A minibinder for a Myxococcia serine/threonine protein kinase

The binder covers a kinase surface comprising a largely nonpolar helix, the loop leading into it, and neighbouring strands edged with basic side chains.

Target sequence: MNRTILACLLALGLTTTACTHDFGVQVPKGFAAVHDGDRYDFRATDAEGVVIGVREKDNDPQGDLAFWSGAIDAKLRAAGYQAVAQKPTESRDGISGRQLRYRIDRGGRDHAFWVTVFVTQGHVVTVEAGGDLAFFAEKEKAIEASIASVSAS

Starting binder, 63 residues: MKESFSSLAKMSFEEFFKKFPDLLEEFLNSDDDDDIGEDDLFSDDGESWLDKMKKFLKKVLSQ

Predicted starting complex, target first:
Amino acid sequence: MNRTILACLLALGLTTTACTHDFGVQVPKGFAAVHDGDRYDFRATDAEGVVIGVREKDNDPQGDLAFWSGAIDAKLRAAGYQAVAQKPTESRDGISGRQLRYRIDRGGRDHAFWVTVFVTQGHVVTVEAGGDLAFFAEKEKAIEASIASVSAS
Amino acid sequence: MKESFSSLAKMSFEEFFKKFPDLLEEFLNSDDDDDIGEDDLFSDDGESWLDKMKKFLKKVLSQ
């Protein structure tokens, strides 16, 4: 039995019990969670190849939201991503964040790519989401709801 | 460690690299980052671009 399943049984005895941390992220509607090695703390995909991934890192070196979102933005622009929008956002636990939205041409097709960044004194949490532009557009509401479900502290 | 990172925490990315434009160029062209963004999201192996970026920044700030 998986340790996560065992922890759920011990806490309440069934599937709705709090498990050892899975980041609190809700799987977007129409997506299935995938098991990652150590690259993402949570990752999920839909049937059309749209992917969402969440990871938490130590805030080391210490930076604020403006620094980390600026660094991410600079790297993505240097890699050829076209900035579409930047939006303020808020995690489930009330942490202010910034959502960076991009578009990129991949083999003659437009792809959407979003990075949502939350920064606390202890952590930097990123939510990446990407896929073919048309398929991504169909899932934007579900992706936004999943992003809003992230616990960032 | 906290003291070595305090100036970064008080300064935006743009403010920091305006003072050190040569470091910005190195940051953007670092060899620890072949692909980032969607390619990293779809990948199953390799060190993440965020970890590589953090390592670079730690190295620069420890000088």
């Amino acid at each position: 039995m998986n340790r996560t399943i065992l922890a759920c049984l011990l806490a309440l005895g069934l599937t709705t019990t709090a498990c050892t941390h899975d980041f609190g992220v809700q799987v977007p509607k129409g997506f299935a969670a995938v098991h990652d090695g150590d690259r993402y703390d949570f990752r999920a995909t839909d049937a059309e190849g749209v992917v969402i991934g969440v990871r938490e890192k130590d805030n080391d070196p210490q930076g604020d939201l403006a620094f980390w979102s600026g660094a991410i933005d600079a790297k993505l622009r240097a890699a050829g991503y076209q900035a579409v929008a930047q939006k303020p956002t808020e995690s489930r636990d009330g942490i202010s964040g910034r959502q960076l939205r991009y578009r990129i041409d991949r083999g003659g097709r437009d792809h959407a790519f979003w990075v949502t960044v939350f920064v606390t004194q202890g952590h930097v949490v990123t939510v990446e989401a990407g896929g073919d532009l048309a398929f991504f557009a169909e899932k934007e509401k579900a992706i936004e709801a999943s992003i809003a479900s992230v616990s960032a502290s | 460690m906290k003291e070595s990172f305090s100036s970064l925490a008080k300064m935006s990315f743009e403010e920091f690299f305006k003072k050190f434009p040569d470091l910005l160029e190195e940051f953007l062209n670092s060899d620890d980052d072949d692909d980032i963004g969607e390619d990293d999201l779809f990948s199953d192996d390799g060190e993440s671009w965020l970890d590589k970026m953090k390592k670079f920044l730690k190295k620069v700030l420890s000088q």

All structures and binding effects here are computed rather than measured. In the starting design, our first lead, nonpolar side chains cover the target helix from Phe67 to Ala79, while an acidic stretch faces target Arg39, Arg43, Arg55 and Arg106. Edits always refer to the binder.

1. The model suggests that F13V leaves affinity about where it was. In the binder's first helix, valine keeps phenylalanine's contacts with target Phe67, Gly70 and Ala71 but misses Ala74. The full ring appears dispensable, although the edit is not kept.

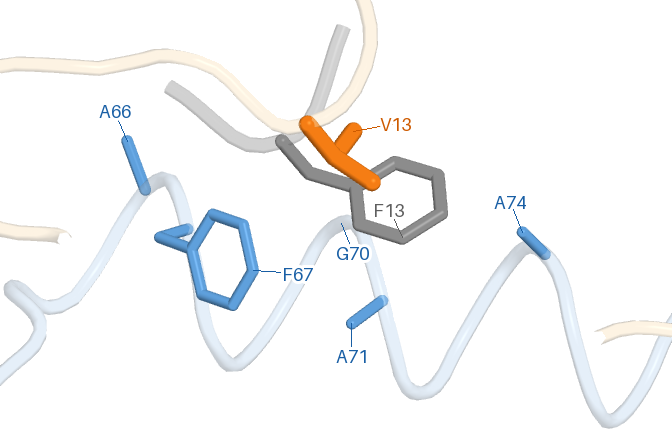
F13V beside target Ala66, Phe67, Gly70, Ala71 and Ala74, with the old side chain gray, the new one orange and target residues blue. Here and below, any dashes link polar atoms that lie close in one sampled model; some don't hold up in repeat predictions, and the text doesn't count them.

2. The binder bearing F5L is predicted to engage the target about as tightly as the current lead. Loop residue Phe5 rests against target Pro61 and Gln62, whereas leucine finds no lasting partner, so that packing probably contributes little. The lead stands.

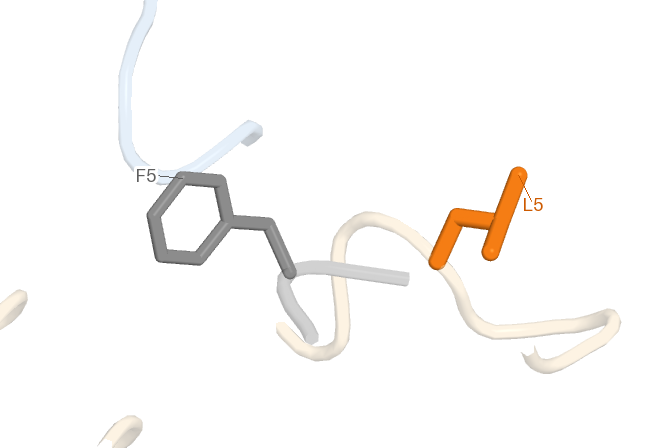
F5L, with the old binder overlaid on the new pose and no target residue near enough to draw.

3. The E47Q, L61F variant is expected to roughly keep the current lead's affinity. Binder position 47 only grazes target Arg39 either way. In the last helix, Phe61 retains leucine's contact with target Pro61 and adds Phe67, without evident benefit. Neither edit is kept.

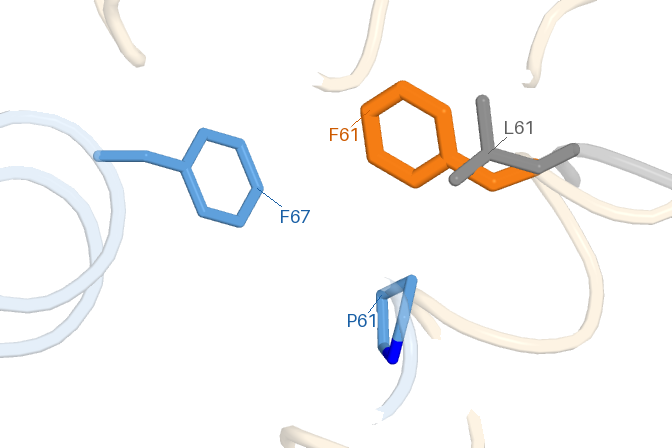
L61F beside target Pro61 and Phe67.

4. Modelling suggests that D45V leaves affinity essentially unchanged. The loop aspartate only brushes target Arg39, while valine hydrogen-bonds to it through the backbone, an interaction that needs no acidic side chain. Asp45 stays.

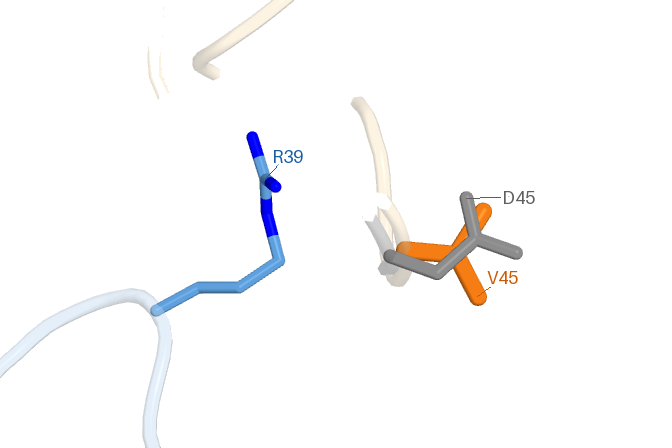
D45V beside target Arg39.

5. The binder bearing L28W, E38W and D40F is predicted to engage the target far less tightly than the current lead, and is dropped. Originally, binder Leu28 touches target Ala74 and Ala78, Glu38 pairs with target Arg106, and Asp40 with target Arg39 and Arg55. The variant cannot be placed reliably. Added bulk and lost charge pairing are plausible causes, but no single edit can be blamed.

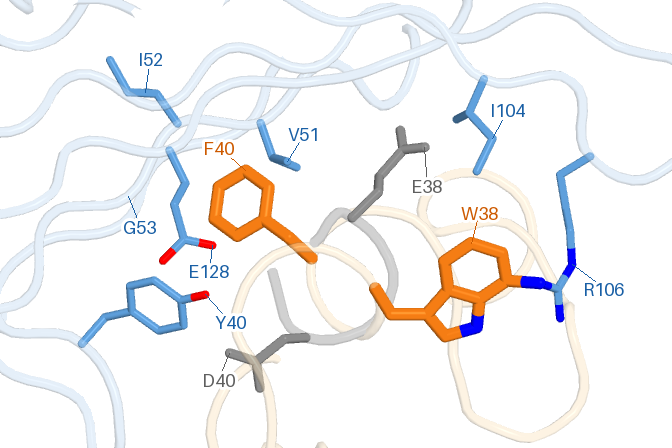
E38W and D40F with target Tyr40, Val51, Ile52, Gly53, Ile104, Arg106 and Glu128.

6. The S48D variant is expected to bind much like the current lead. Where the loop serine makes only glancing contact, aspartate forms salt bridges with target Arg55 and Lys57. The cost of stripping water from these charges may cancel the gain. Ser48 stays.

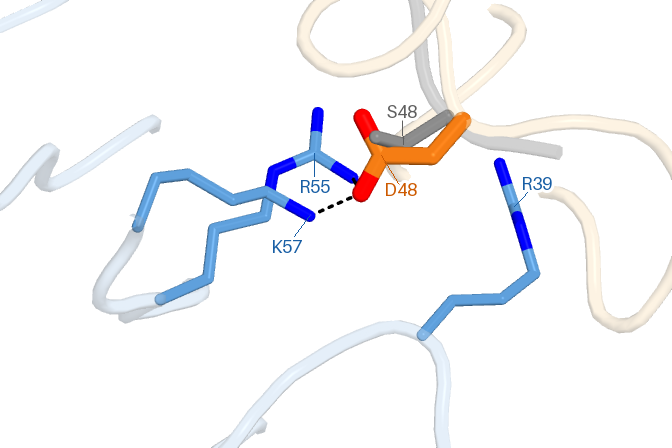
S48D beside target Arg39, Arg55 and Lys57.

7. The model suggests that E38F, E47D and K54F together leave affinity about where it was. Binder Phe38 gives up the salt bridge to target Arg106 but lies against Tyr81, His111 and Phe113. Asp47 gains a backbone hydrogen bond to target Arg39, and Phe54 trades lysine's hydrogen bonds for contact with target Val124. New packing may offset lost polar contacts. None is kept.

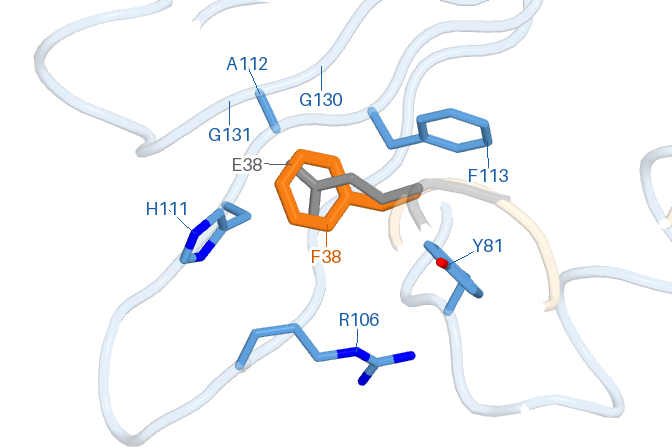
E38F among target Tyr81, Arg106, His111, Ala112, Phe113, Gly130 and Gly131.

8. The binder bearing K10G is predicted to engage the target more tightly, and becomes the current lead. The loop lysine has no stable partner, whereas glycine's backbone hydrogen-bonds to target Asp64. Binder Leu8 also gains a main-chain bond with target Gln62, while Phe5 of the binder loses its packing. Glycine probably permits a loop shape that brings the backbone closer.

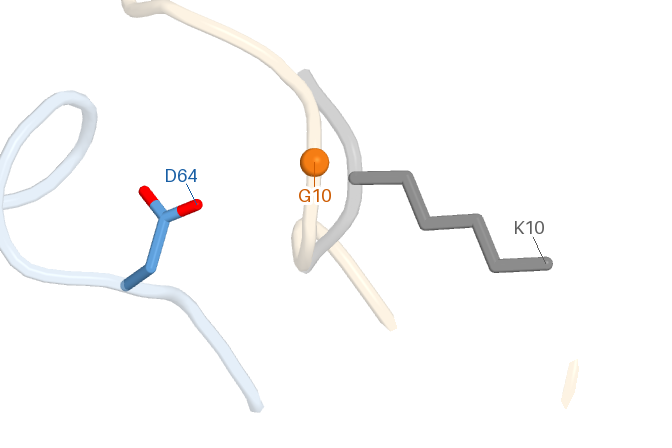
K10G beside target Asp64.

9. The D39E variant is expected to roughly match the current lead's affinity. In the binder's third helix, either acid pairs with target Arg106. The longer glutamate adds packing there, while binder Ile36 loses contact with target Lys75 and Leu76. Asp39 stays.

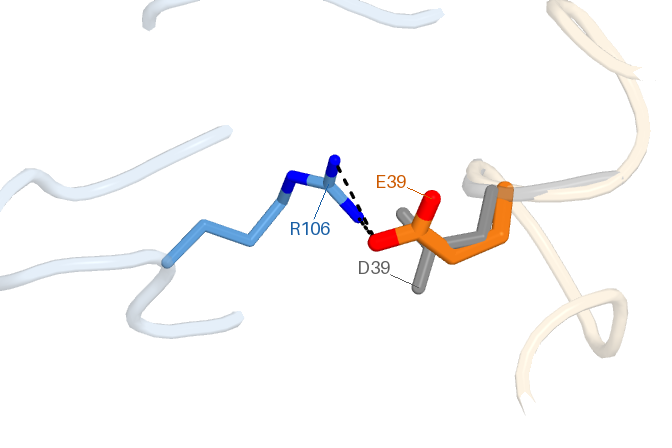
D39E beside target Arg106.

10. The model suggests that F27R leaves affinity far lower than before, and the edit is dropped. From the second helix, Phe27 lies against target Ala71 and Lys75. The variant has no dependable bound structure, but arginine presumably sacrifices nonpolar packing and brings positive charge next to that lysine.

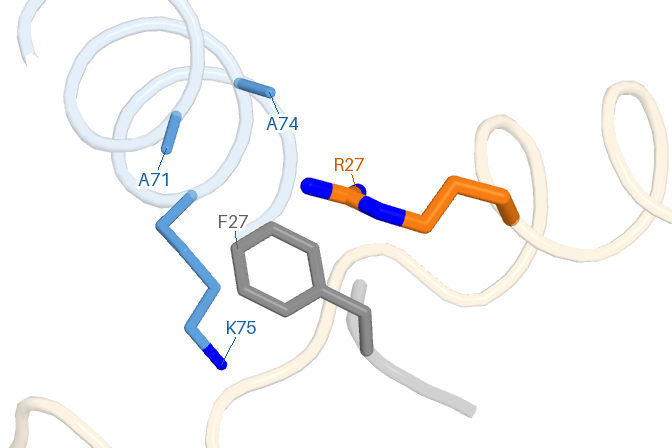
F27R overlaid on the earlier design's pose, with target Ala71, Ala74 and Lys75.

11. The binder bearing A9S is predicted to hold the target about as tightly as the current lead. Both loop residues make the same main-chain hydrogen bond with target Gln62, and the hydroxyl finds no target partner. The edit is not kept.

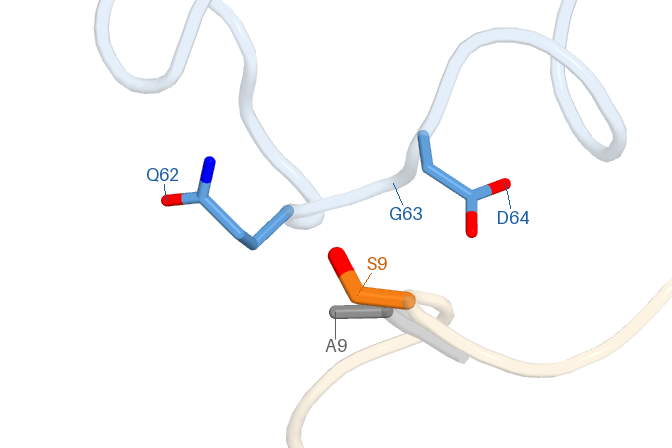
A9S beside target Gln62, Gly63 and Asp64.

12. The S7N, A9T, I36V variant is expected to gain affinity, and becomes the current lead. Asn7 settles against target Gln62, which serine only skims, while Thr9 loses alanine's main-chain bond to it. Val36 keeps target Lys75 and Ala79 but releases Leu76. Binder Asp40 gains packing against target Arg39, Tyr40 and Arg55, so the acidic stretch may sit better, though no edit can be credited alone.

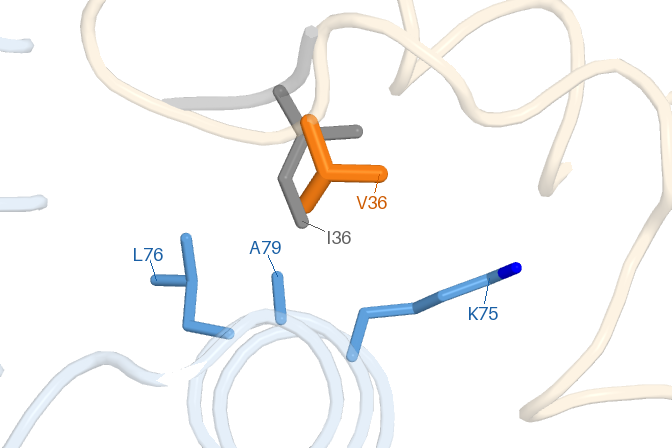
I36V beside target Lys75, Leu76 and Ala79.

13. Modelling suggests that G37S, L41K and G46A leave affinity far lower, so all are dropped. Leu41 fills a pocket of target Tyr40, Val51, Phe113, Glu128 and Ala129, which lysine vacates. Ala46 loses glycine's backbone bond to target Arg39. Ser37 gains one to target Arg106, but binder Glu38 loses its salt bridge there. The cost of burying a charge is a likely contributor, though replacing the glycines may also distort the loops.

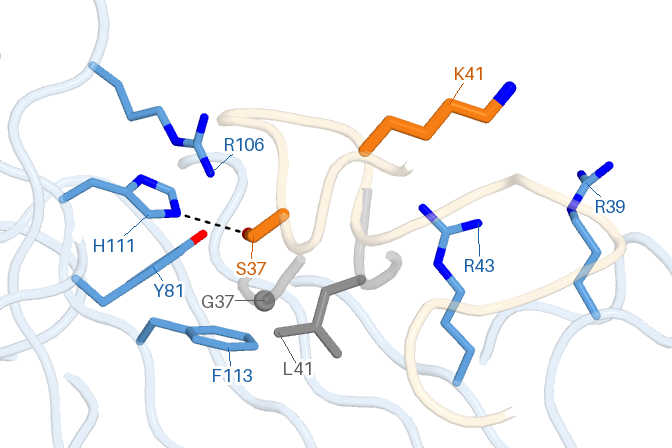
L41K and G37S, with the old binder overlaid on the new pose, among target Arg39, Arg43, Tyr81, Arg106, His111 and Phe113.

14. The binder bearing M11I and K54M is predicted to engage the target more tightly, and becomes the current lead. Loop position 11 remains at the fringe of target Asp64 and Phe67. In the last helix, Met54 forgoes lysine's bonds to the backbone of target Asp58 and Asp60, keeps Lys57 and Trp68, and reaches Val124. Nonpolar packing may help, but Phe54 reaches the same residues in variant 7 without a gain, and neither variant isolates this position.

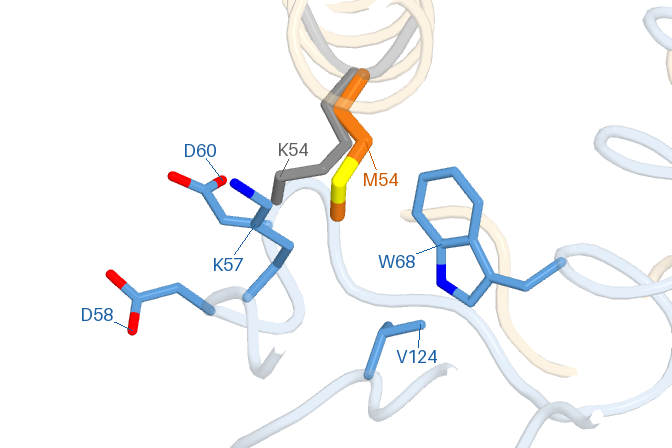
K54M among target Lys57, Asp58, Asp60, Trp68 and Val124.

15. The L41F variant is expected to lose affinity, so Leu41 stays. Phenylalanine keeps leucine's pocket contacts and adds target Gly130, but binder Asp40 loses packing against target Arg39 and Tyr40, as does binder Val36 against target Lys75. The larger ring may push its neighbours out of place.

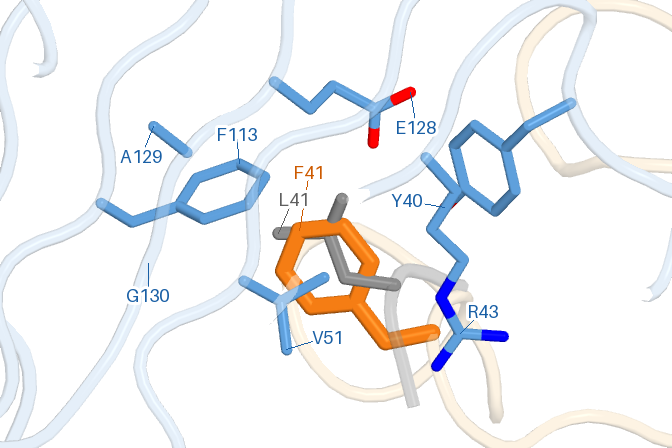
L41F among target Tyr40, Arg43, Val51, Phe113, Glu128, Ala129 and Gly130.

16. The model suggests that E3K, S12T and L50I leave affinity much as before. Binder position 3 stays off the target, and position 12 still only grazes target Phe67. In the last helix, Ile50 exchanges target Arg55 and Ile72 for Thr126, possibly an even trade. None is kept.

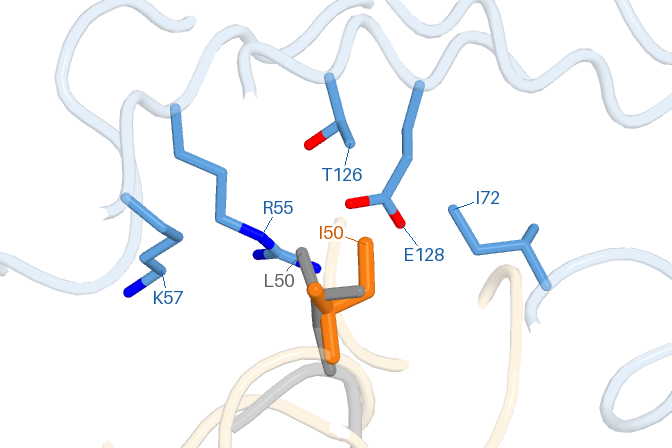
L50I among target Arg55, Lys57, Ile72, Thr126 and Glu128.

17. The binder bearing D45E is predicted to bind about as tightly as the current lead. Both loop acids reach target Arg39 through the backbone, which may explain why length makes little difference. Asp45 stays.

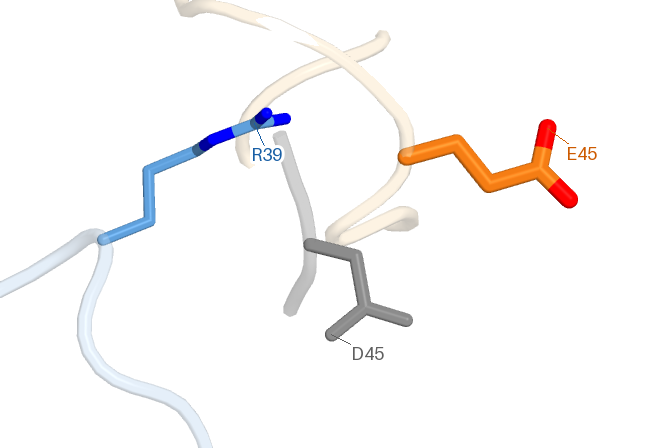
D45E beside target Arg39.

18. The S6A variant is expected to roughly keep the current lead's affinity. Neither residue makes sustained target contact from this loop, so the hydroxyl seems unimportant. Ser6 stays.

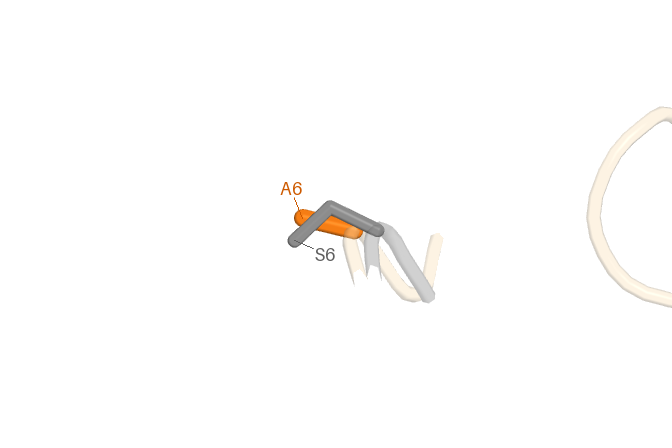
S6A, with no target residue near enough to draw.

The best design is variant 14, carrying S7N, A9T, K10G, M11I, I36V and K54M. It is predicted to bind far better than the start, with a confidently modelled interface.

Final sequence: MKESFSNLTGISFEEFFKKFPDLLEEFLNSDDDDDVGEDDLFSDDGESWLDKMMKFLKKVLSQ

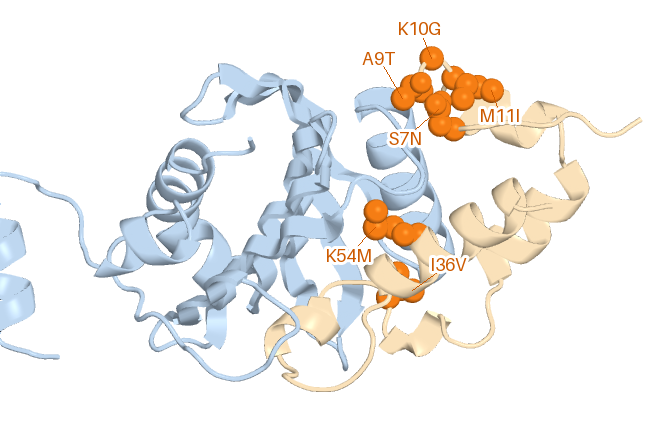
The final complex, with the target pale blue, the binder pale orange and side chains that differ from the start as orange spheres.

The predictions favor nonpolar cover for the target helix, supplied by binder Phe13, Phe16, Phe27, Leu28, Trp49, Met53 and Leu57. Position 13 tolerates valine, but arginine at 27 should be avoided. At binder position 41 they favor leucine: phenylalanine does worse, and the variant containing lysine far worse. They also favor glycine at 10, whose backbone meets target Asp64. Binder Asn7, Val36 and Met54 are supported only alongside their companion edits.

Acids at binder positions 38 to 40 complement the target's arginines, although position 38 accepts phenylalanine in one combination. The models argue against placing bulky aromatics at 28, 38 and 40 together, and show no reward for extra salt bridges at 48 or a larger ring at 61.